# Mutations in a nanobody directed at a GIY-YIG domain-containing protein

The starting design was a 126-residue nanobody (VHH) modelled against a GIY-YIG domain-containing protein, or possibly one domain of it, from unclassified Candidatus Aminicenantes. All structures and effects on binding described here were computed predictions, presumably reasonable but never measured.

Target sequence: MMGFTRWGYYFYGPFSDLDELSDTPGVYVLLCEIGKNILDVGESENVRARVKNHERSDCWRENCFGAIIYSVTYILDEEERRELEKRIRESERVACGER

Starting nanobody sequence: EVQLLESGGGLVQAGDSLRLSCAASGRTISKLVVGWFRQAPGKEREFVAAIIWSDGTTYYADSVKGRFTISRDNAKNTVYLQMNSLKPEDTAIYYCAAGPIINPYGSTPPEAMRYWGQGTQVTVSS

Residues were numbered sequentially along each chain, without an antibody numbering scheme. The nanobody sat on the target mainly through CDR3, which lay across strand residues Tyr9, Tyr10, Tyr12 and Tyr74 and reached the helical residues Glu20 and Glu80. At the edge, Lys31 of CDR1 formed a salt bridge with target Asp77, and Ile52 of CDR2 rested against target Leu76. Every mutation was made in the nanobody, and each variant was built on and compared with the running best.

## 1. p.Leu32Val, p.Tyr105Lys and p.Glu111Asp

Leu32 in CDR1 grazed target Leu76. In CDR3, Glu111 rested on target Tyr10, while Tyr105 lay against target Met1, Tyr12, Phe15 and Tyr74 and hydrogen-bonded to Tyr74 and the Glu20 backbone. The variant ranked far lower. It had no reliable placement on the target, and no single mutation could be blamed.

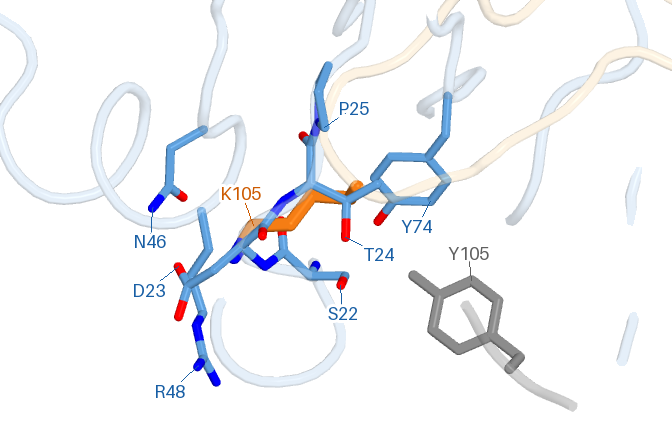
The p.Tyr105Lys mutation laid onto the earlier pose, with the old side chain gray, the new one orange and target residues including Ser22, Thr24 and Tyr74 blue. In every panel, a dashed line is a polar contact in that particular model; the description keeps to bonds found in a majority of the models.

## 2. p.Ile101Asn, p.Pro104Ala and p.Tyr105Leu

Within CDR3, Ile101 touched target Tyr9 and Tyr10, Pro104 touched target Ser22 and Tyr74, and Tyr105 lay among the target's aromatic rings. Together the mutations were predicted to diminish binding greatly. Asn101 hydrogen-bonded to target Thr73 and the Tyr74 backbone, and Ala104 met Thr24 and Tyr74, but Leu105 only brushed Met1 and Ser22. Lost ring contacts may have outweighed the new bonds, although the effects were not separated.

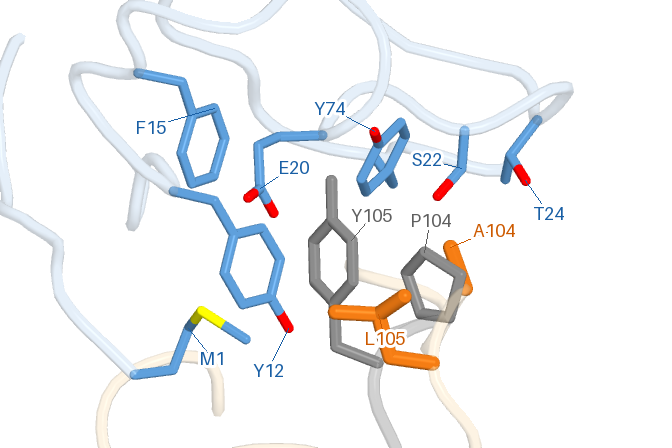
The p.Tyr105Leu and p.Pro104Ala mutations near target Tyr12, Phe15, Ser22 and Tyr74.

## 3. p.Tyr105Arg

Only Tyr105 was changed, exchanging the ring that met target Tyr12, Phe15 and Tyr74 for a long, positively charged side chain. This variant came out far behind in the prediction, with no dependable binding geometry. Arginine probably could not reproduce the ring's combination of close fit and hydrogen bonding.

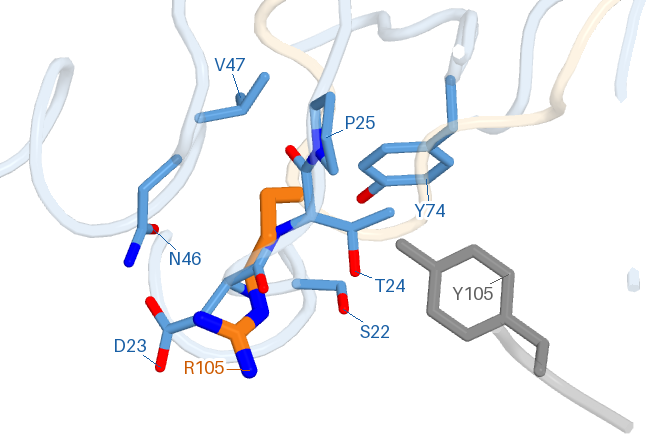
The p.Tyr105Arg mutation laid onto the earlier pose, near target Ser22, Thr24 and Tyr74.

## 4. p.Pro104Tyr

Pro104, a compact and rigid CDR3 residue, sat against target Ser22 and Tyr74. Tyrosine here was expected to reduce affinity. It kept the Ser22 contact but left Tyr74, which nanobody Ile102 now leaned against, and nanobody Asn103 parted from target Tyr12. The bulkier ring may have disturbed a turn that proline had held in shape.

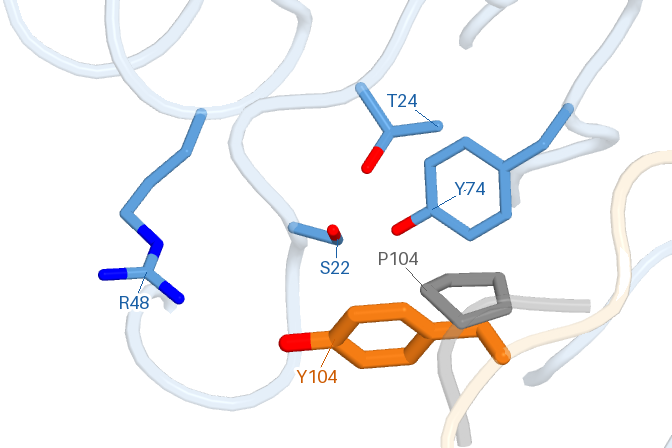
The p.Pro104Tyr mutation near target Ser22, Thr24 and Tyr74.

## 5. p.Arg114Met

Arg114, near the end of CDR3, hydrogen-bonded to target Tyr9 and formed a salt bridge with target Glu80. Methionine was predicted to be very harmful, and the complex could not be modelled with confidence. A long but uncharged side chain could replace neither polar interaction, which probably explained the loss.

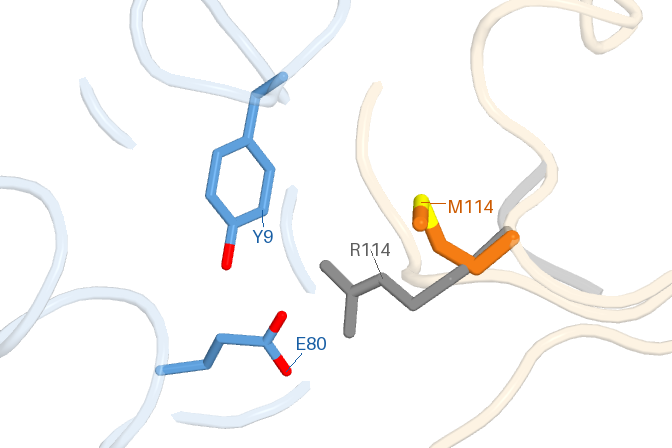
The p.Arg114Met mutation laid onto the earlier pose, beside target Tyr9 and Glu80.

## 6. p.Ile102Leu, p.Asn103Trp and p.Ser107Phe

In CDR3, Ile102 touched target Thr24 and Leu76 and paired its backbone with that of Tyr74. Asn103 hydrogen-bonded to target Tyr12, which Ser107 skimmed. The combination ranked far lower and yielded no trustworthy pose. The added aromatic bulk may have crowded Tyr12, but the leucine could also have contributed.

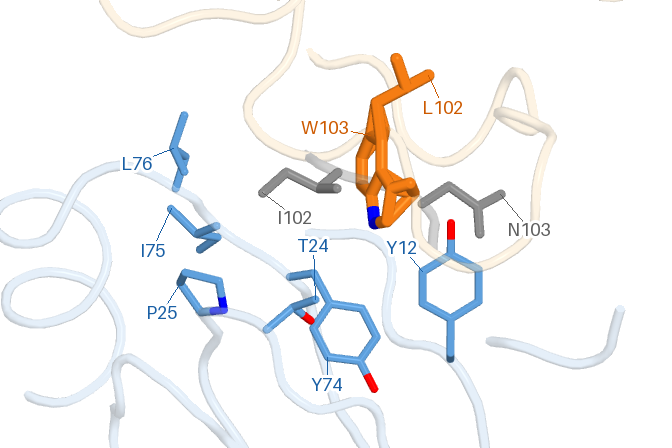
The p.Ile102Leu and p.Asn103Trp mutations near target Tyr12, Thr24, Tyr74 and Leu76.

## 7. p.Pro109Gly

Pro109 in CDR3 lay against the ring of target Tyr10. Glycine was expected to reduce affinity sharply, and the nanobody's position became uncertain. Removing the proline probably cost both a nonpolar contact and a restraint on the loop.

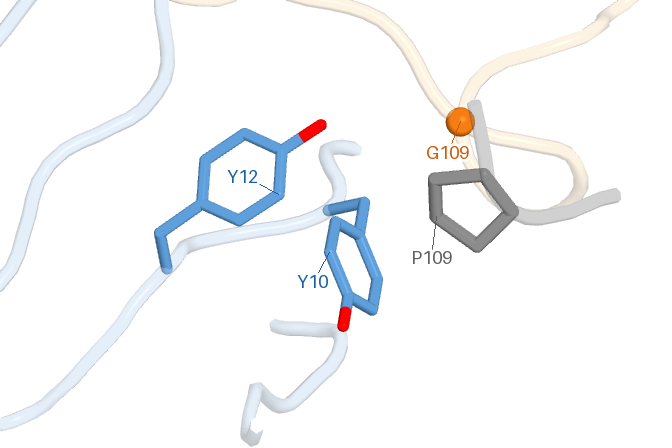
The p.Pro109Gly mutation laid onto the earlier pose, near target Tyr10 and Tyr12.

## 8. p.Tyr105His

Tyr105, which bridged the target's Glu20 backbone and Tyr74, was exchanged for a smaller, more polar ring. The prediction put this variant far behind and gave it no settled pose. Aromatic character alone seemed insufficient, perhaps because histidine lacked the reach of the tyrosine hydroxyl.

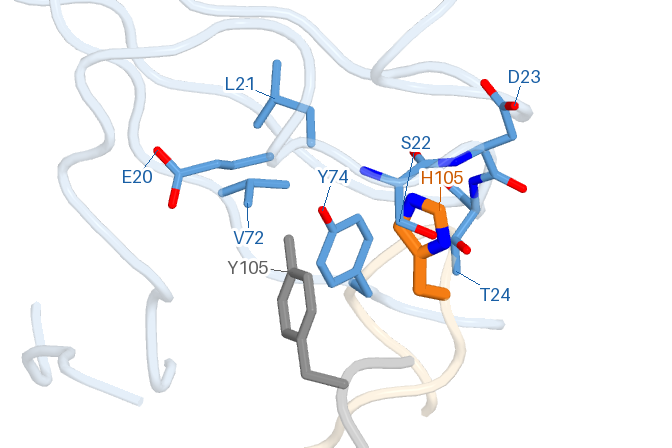
The p.Tyr105His mutation laid onto the earlier pose, near target Glu20, Ser22 and Tyr74.

## 9. p.Ser54Ile

Ser54 in CDR2 made only glancing contact with target Leu76. Isoleucine was predicted to boost binding, and this variant became the running best. The contact remained marginal. A nonpolar side chain might suit a neighboring leucine, but the contacts did not explain the gain.

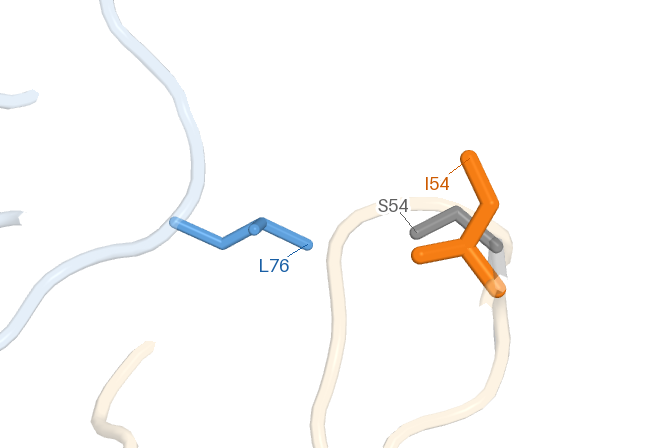
The p.Ser54Ile mutation beside target Leu76.

## 10. p.Ile52Gly

In the new running best, Ile52 of CDR2 only grazed target Leu76. The glycine variant ranked far lower. Gly52 remained at the fringe of Leu76, while nanobody Lys31 switched its salt bridge from target Asp77 to Glu79. The small direct contact hardly accounted for the penalty, so Ile52 may have supported the surrounding loops.

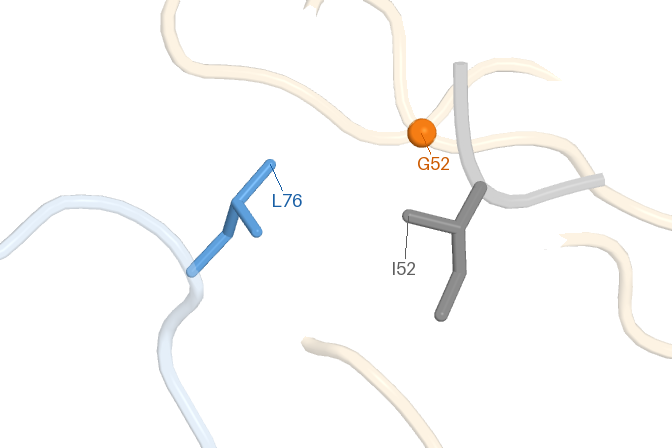
The p.Ile52Gly mutation beside target Leu76.

## 11. p.Ile101Gln

Ile101 in CDR3 made nonpolar contact with target Tyr9 and Tyr10. Glutamine was expected to enhance affinity and was carried forward with Ile54. It retained contact with both rings and added hydrogen bonds to the Tyr10 backbone and Thr73. Its length apparently let it cover the rings while reaching polar groups, whereas the shorter asparagine in variant 2 had not kept the ring contacts.

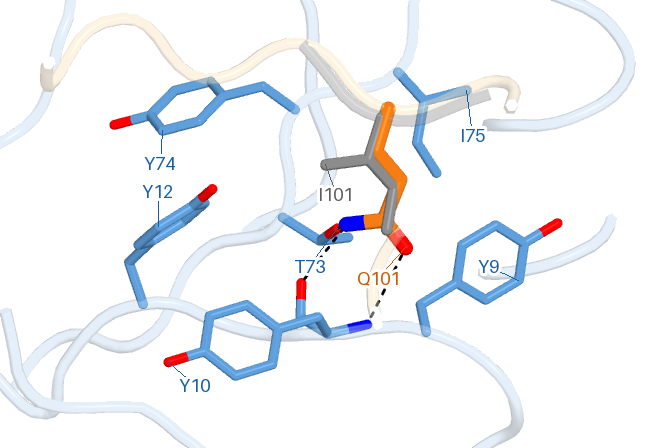
The p.Ile101Gln mutation near target Tyr9, Tyr10 and Thr73.

## 12. p.Pro100Gly

Pro100 in CDR3 rested against target Glu80 and shared a backbone hydrogen bond with target Leu76. Glycine was predicted to be harmful. The backbone bond survived, but the Glu80 contact disappeared, as did the salt bridge from nanobody Arg114 to Glu80. Proline probably helped organize this end of the interface.

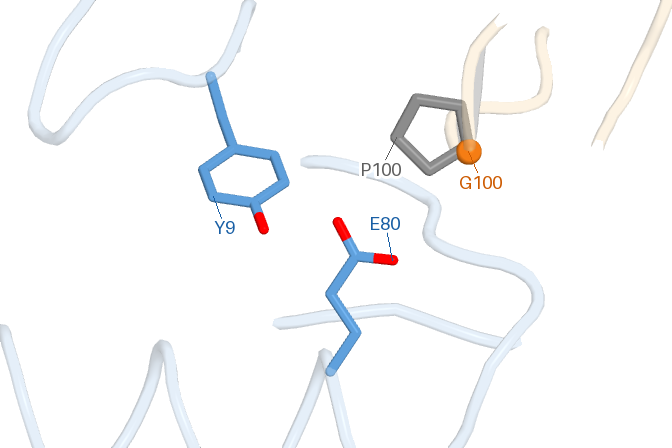
The p.Pro100Gly mutation near target Tyr9 and Glu80.

## 13. p.Pro100Ser, p.Pro104Ile and p.Arg114His

Pro100 touched target Leu76 and Glu80, Pro104 touched target Ser22 and Tyr74, and Arg114 paired with the charge of Glu80. The variant came out far behind in the prediction. Ser100 hydrogen-bonded to Glu80 but lost the Leu76 backbone bond, Ile104 met Thr24 and Tyr74, and His114 merely brushed target Gly8. Losing the salt bridge and loosening the loop were both plausible causes.

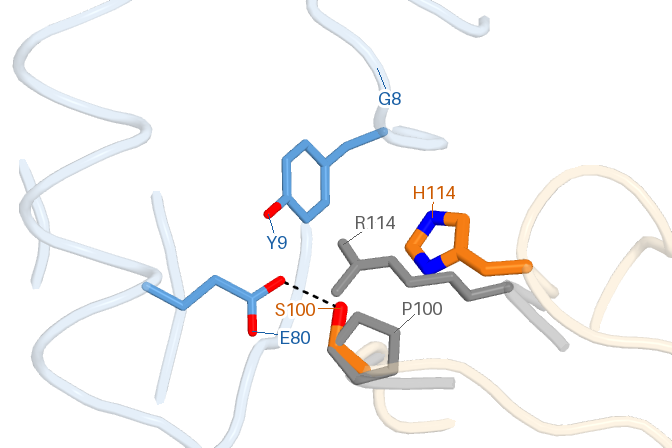
The p.Pro100Ser and p.Arg114His mutations near target Gly8, Tyr9 and Glu80.

## 14. p.Tyr105Lys

Lysine was now introduced alone, in the design carrying Ile54 and Gln101, where Tyr105 still touched target Met1, Tyr12, Phe15, Glu20 and Tyr74. The mutation was predicted to be harmless, ranking about level, and the running best was unchanged. Lys105 gave up the ring contacts but hydrogen-bonded to the Glu20 backbone and formed a salt bridge with its side chain. That charge pair may have compensated in this background.

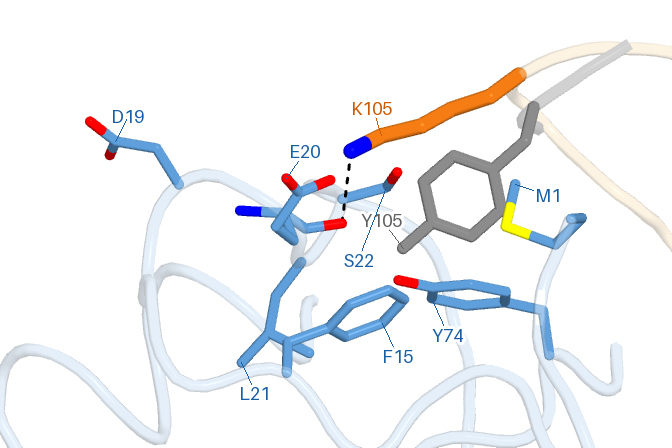
The p.Tyr105Lys mutation near target Phe15, Glu20 and Tyr74.

## 15. p.Asn103Pro, p.Ser107Thr and p.Thr108Ser

In CDR3, Asn103 touched and hydrogen-bonded to target Tyr12, Ser107 skimmed the same residue, and Thr108 had no consistent partner. These mutations were expected to enhance affinity greatly, and all were carried forward. Thr107 lay against target Met1 and hydrogen-bonded through its backbone to Tyr12, which nanobody Pro104 now also touched. Pro103 only grazed Tyr12, and Ser108 grazed Met1 and Tyr12. The loop may have been stiffened and better seated, but the credit belonged to the set as a whole.

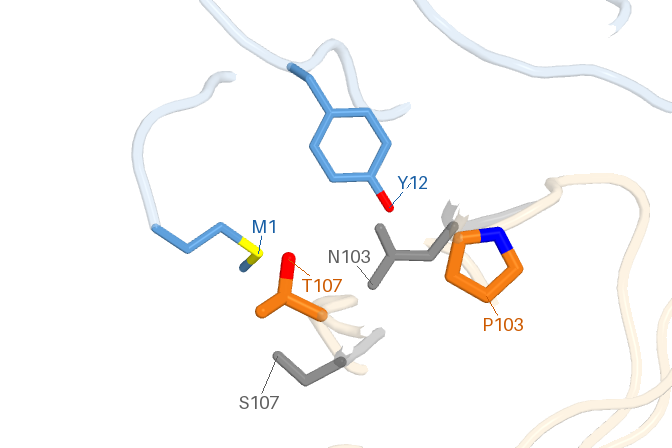
The p.Asn103Pro and p.Ser107Thr mutations near target Met1 and Tyr12.

## 16. p.Tyr105Val

In the updated loop, Tyr105 touched target Tyr12, Phe15 and Tyr74 and kept its hydrogen bonds to Tyr74 and the Glu20 backbone. Valine was predicted to diminish binding severely. It only skimmed target Ser22, and nanobody Pro104 lost contact with Tyr12. Valine was probably too short to fill the site and offered no polar substitute.

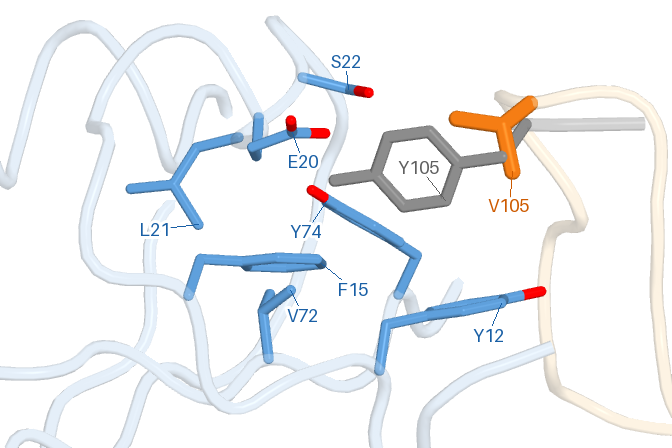
The p.Tyr105Val mutation near target Tyr12, Phe15, Ser22 and Tyr74.

## 17. p.Tyr105Lys

Lysine was placed in the loop containing Pro103, Thr107 and Ser108, again replacing the tyrosine that touched target Tyr12, Phe15, Glu20 and Tyr74. The variant ranked lower. Lys105 only brushed target Asp19 and Ser22, without a Glu20 salt bridge. Hydrogen bonds from nanobody Thr107 to target Tyr12 and from nanobody Arg114 to target Tyr9 were also lost. Tolerance of lysine thus seemed to depend on a loop arrangement that let it pair with Glu20.

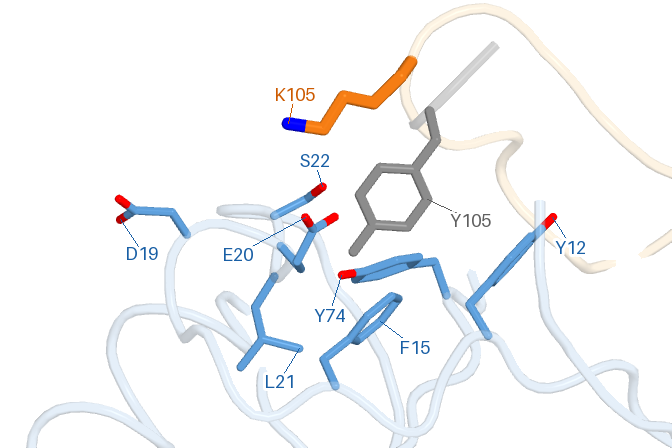
The p.Tyr105Lys mutation near target Asp19, Glu20, Ser22 and Tyr74.

## The final design

The best design overall was variant 15, carrying p.Ser54Ile, p.Ile101Gln, p.Asn103Pro, p.Ser107Thr and p.Thr108Ser. It ranked far higher than the starting design, and its interface was predicted with confidence.

Final nanobody sequence: EVQLLESGGGLVQAGDSLRLSCAASGRTISKLVVGWFRQAPGKEREFVAAIIWIDGTTYYADSVKGRFTISRDNAKNTVYLQMNSLKPEDTAIYYCAAGPQIPPYGTSPPEAMRYWGQGTQVTVSS

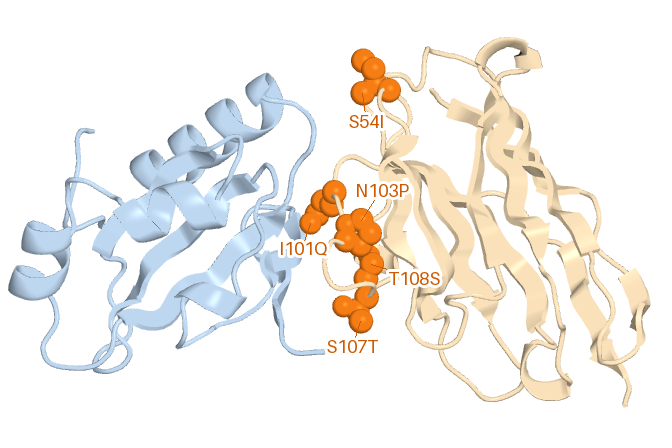
The whole final complex, with the target pale blue, the nanobody pale orange and side chains that differ from the start as orange spheres.

## What the predictions favored at this target

The predictions favored a well-restrained CDR3 spread over the target's strand tyrosines, with backbone hydrogen bonds from nanobody Pro100 and Ile102 to target Leu76 and Tyr74. Nanobody position 101 preferred glutamine, which combined ring contact with hydrogen bonding to target Tyr10 and Thr73. Position 105 was most consistently served by tyrosine, set among target Tyr12, Phe15 and Tyr74. Position 114 favored arginine, opposite target Tyr9 and Glu80. The trio of nanobody Pro103, Thr107 and Ser108 suited the surface around target Tyr12 and Met1, and in CDR2 isoleucine was preferred at both 52 and 54, near target Leu76.

The predictions argued against replacing the nanobody's prolines at 100, 104 and 109, stripping the side chain from 52 or removing the charge at 114. At 105, arginine, histidine and valine all fared badly, and lysine drew level only when it was modelled in a salt bridge with target Glu20.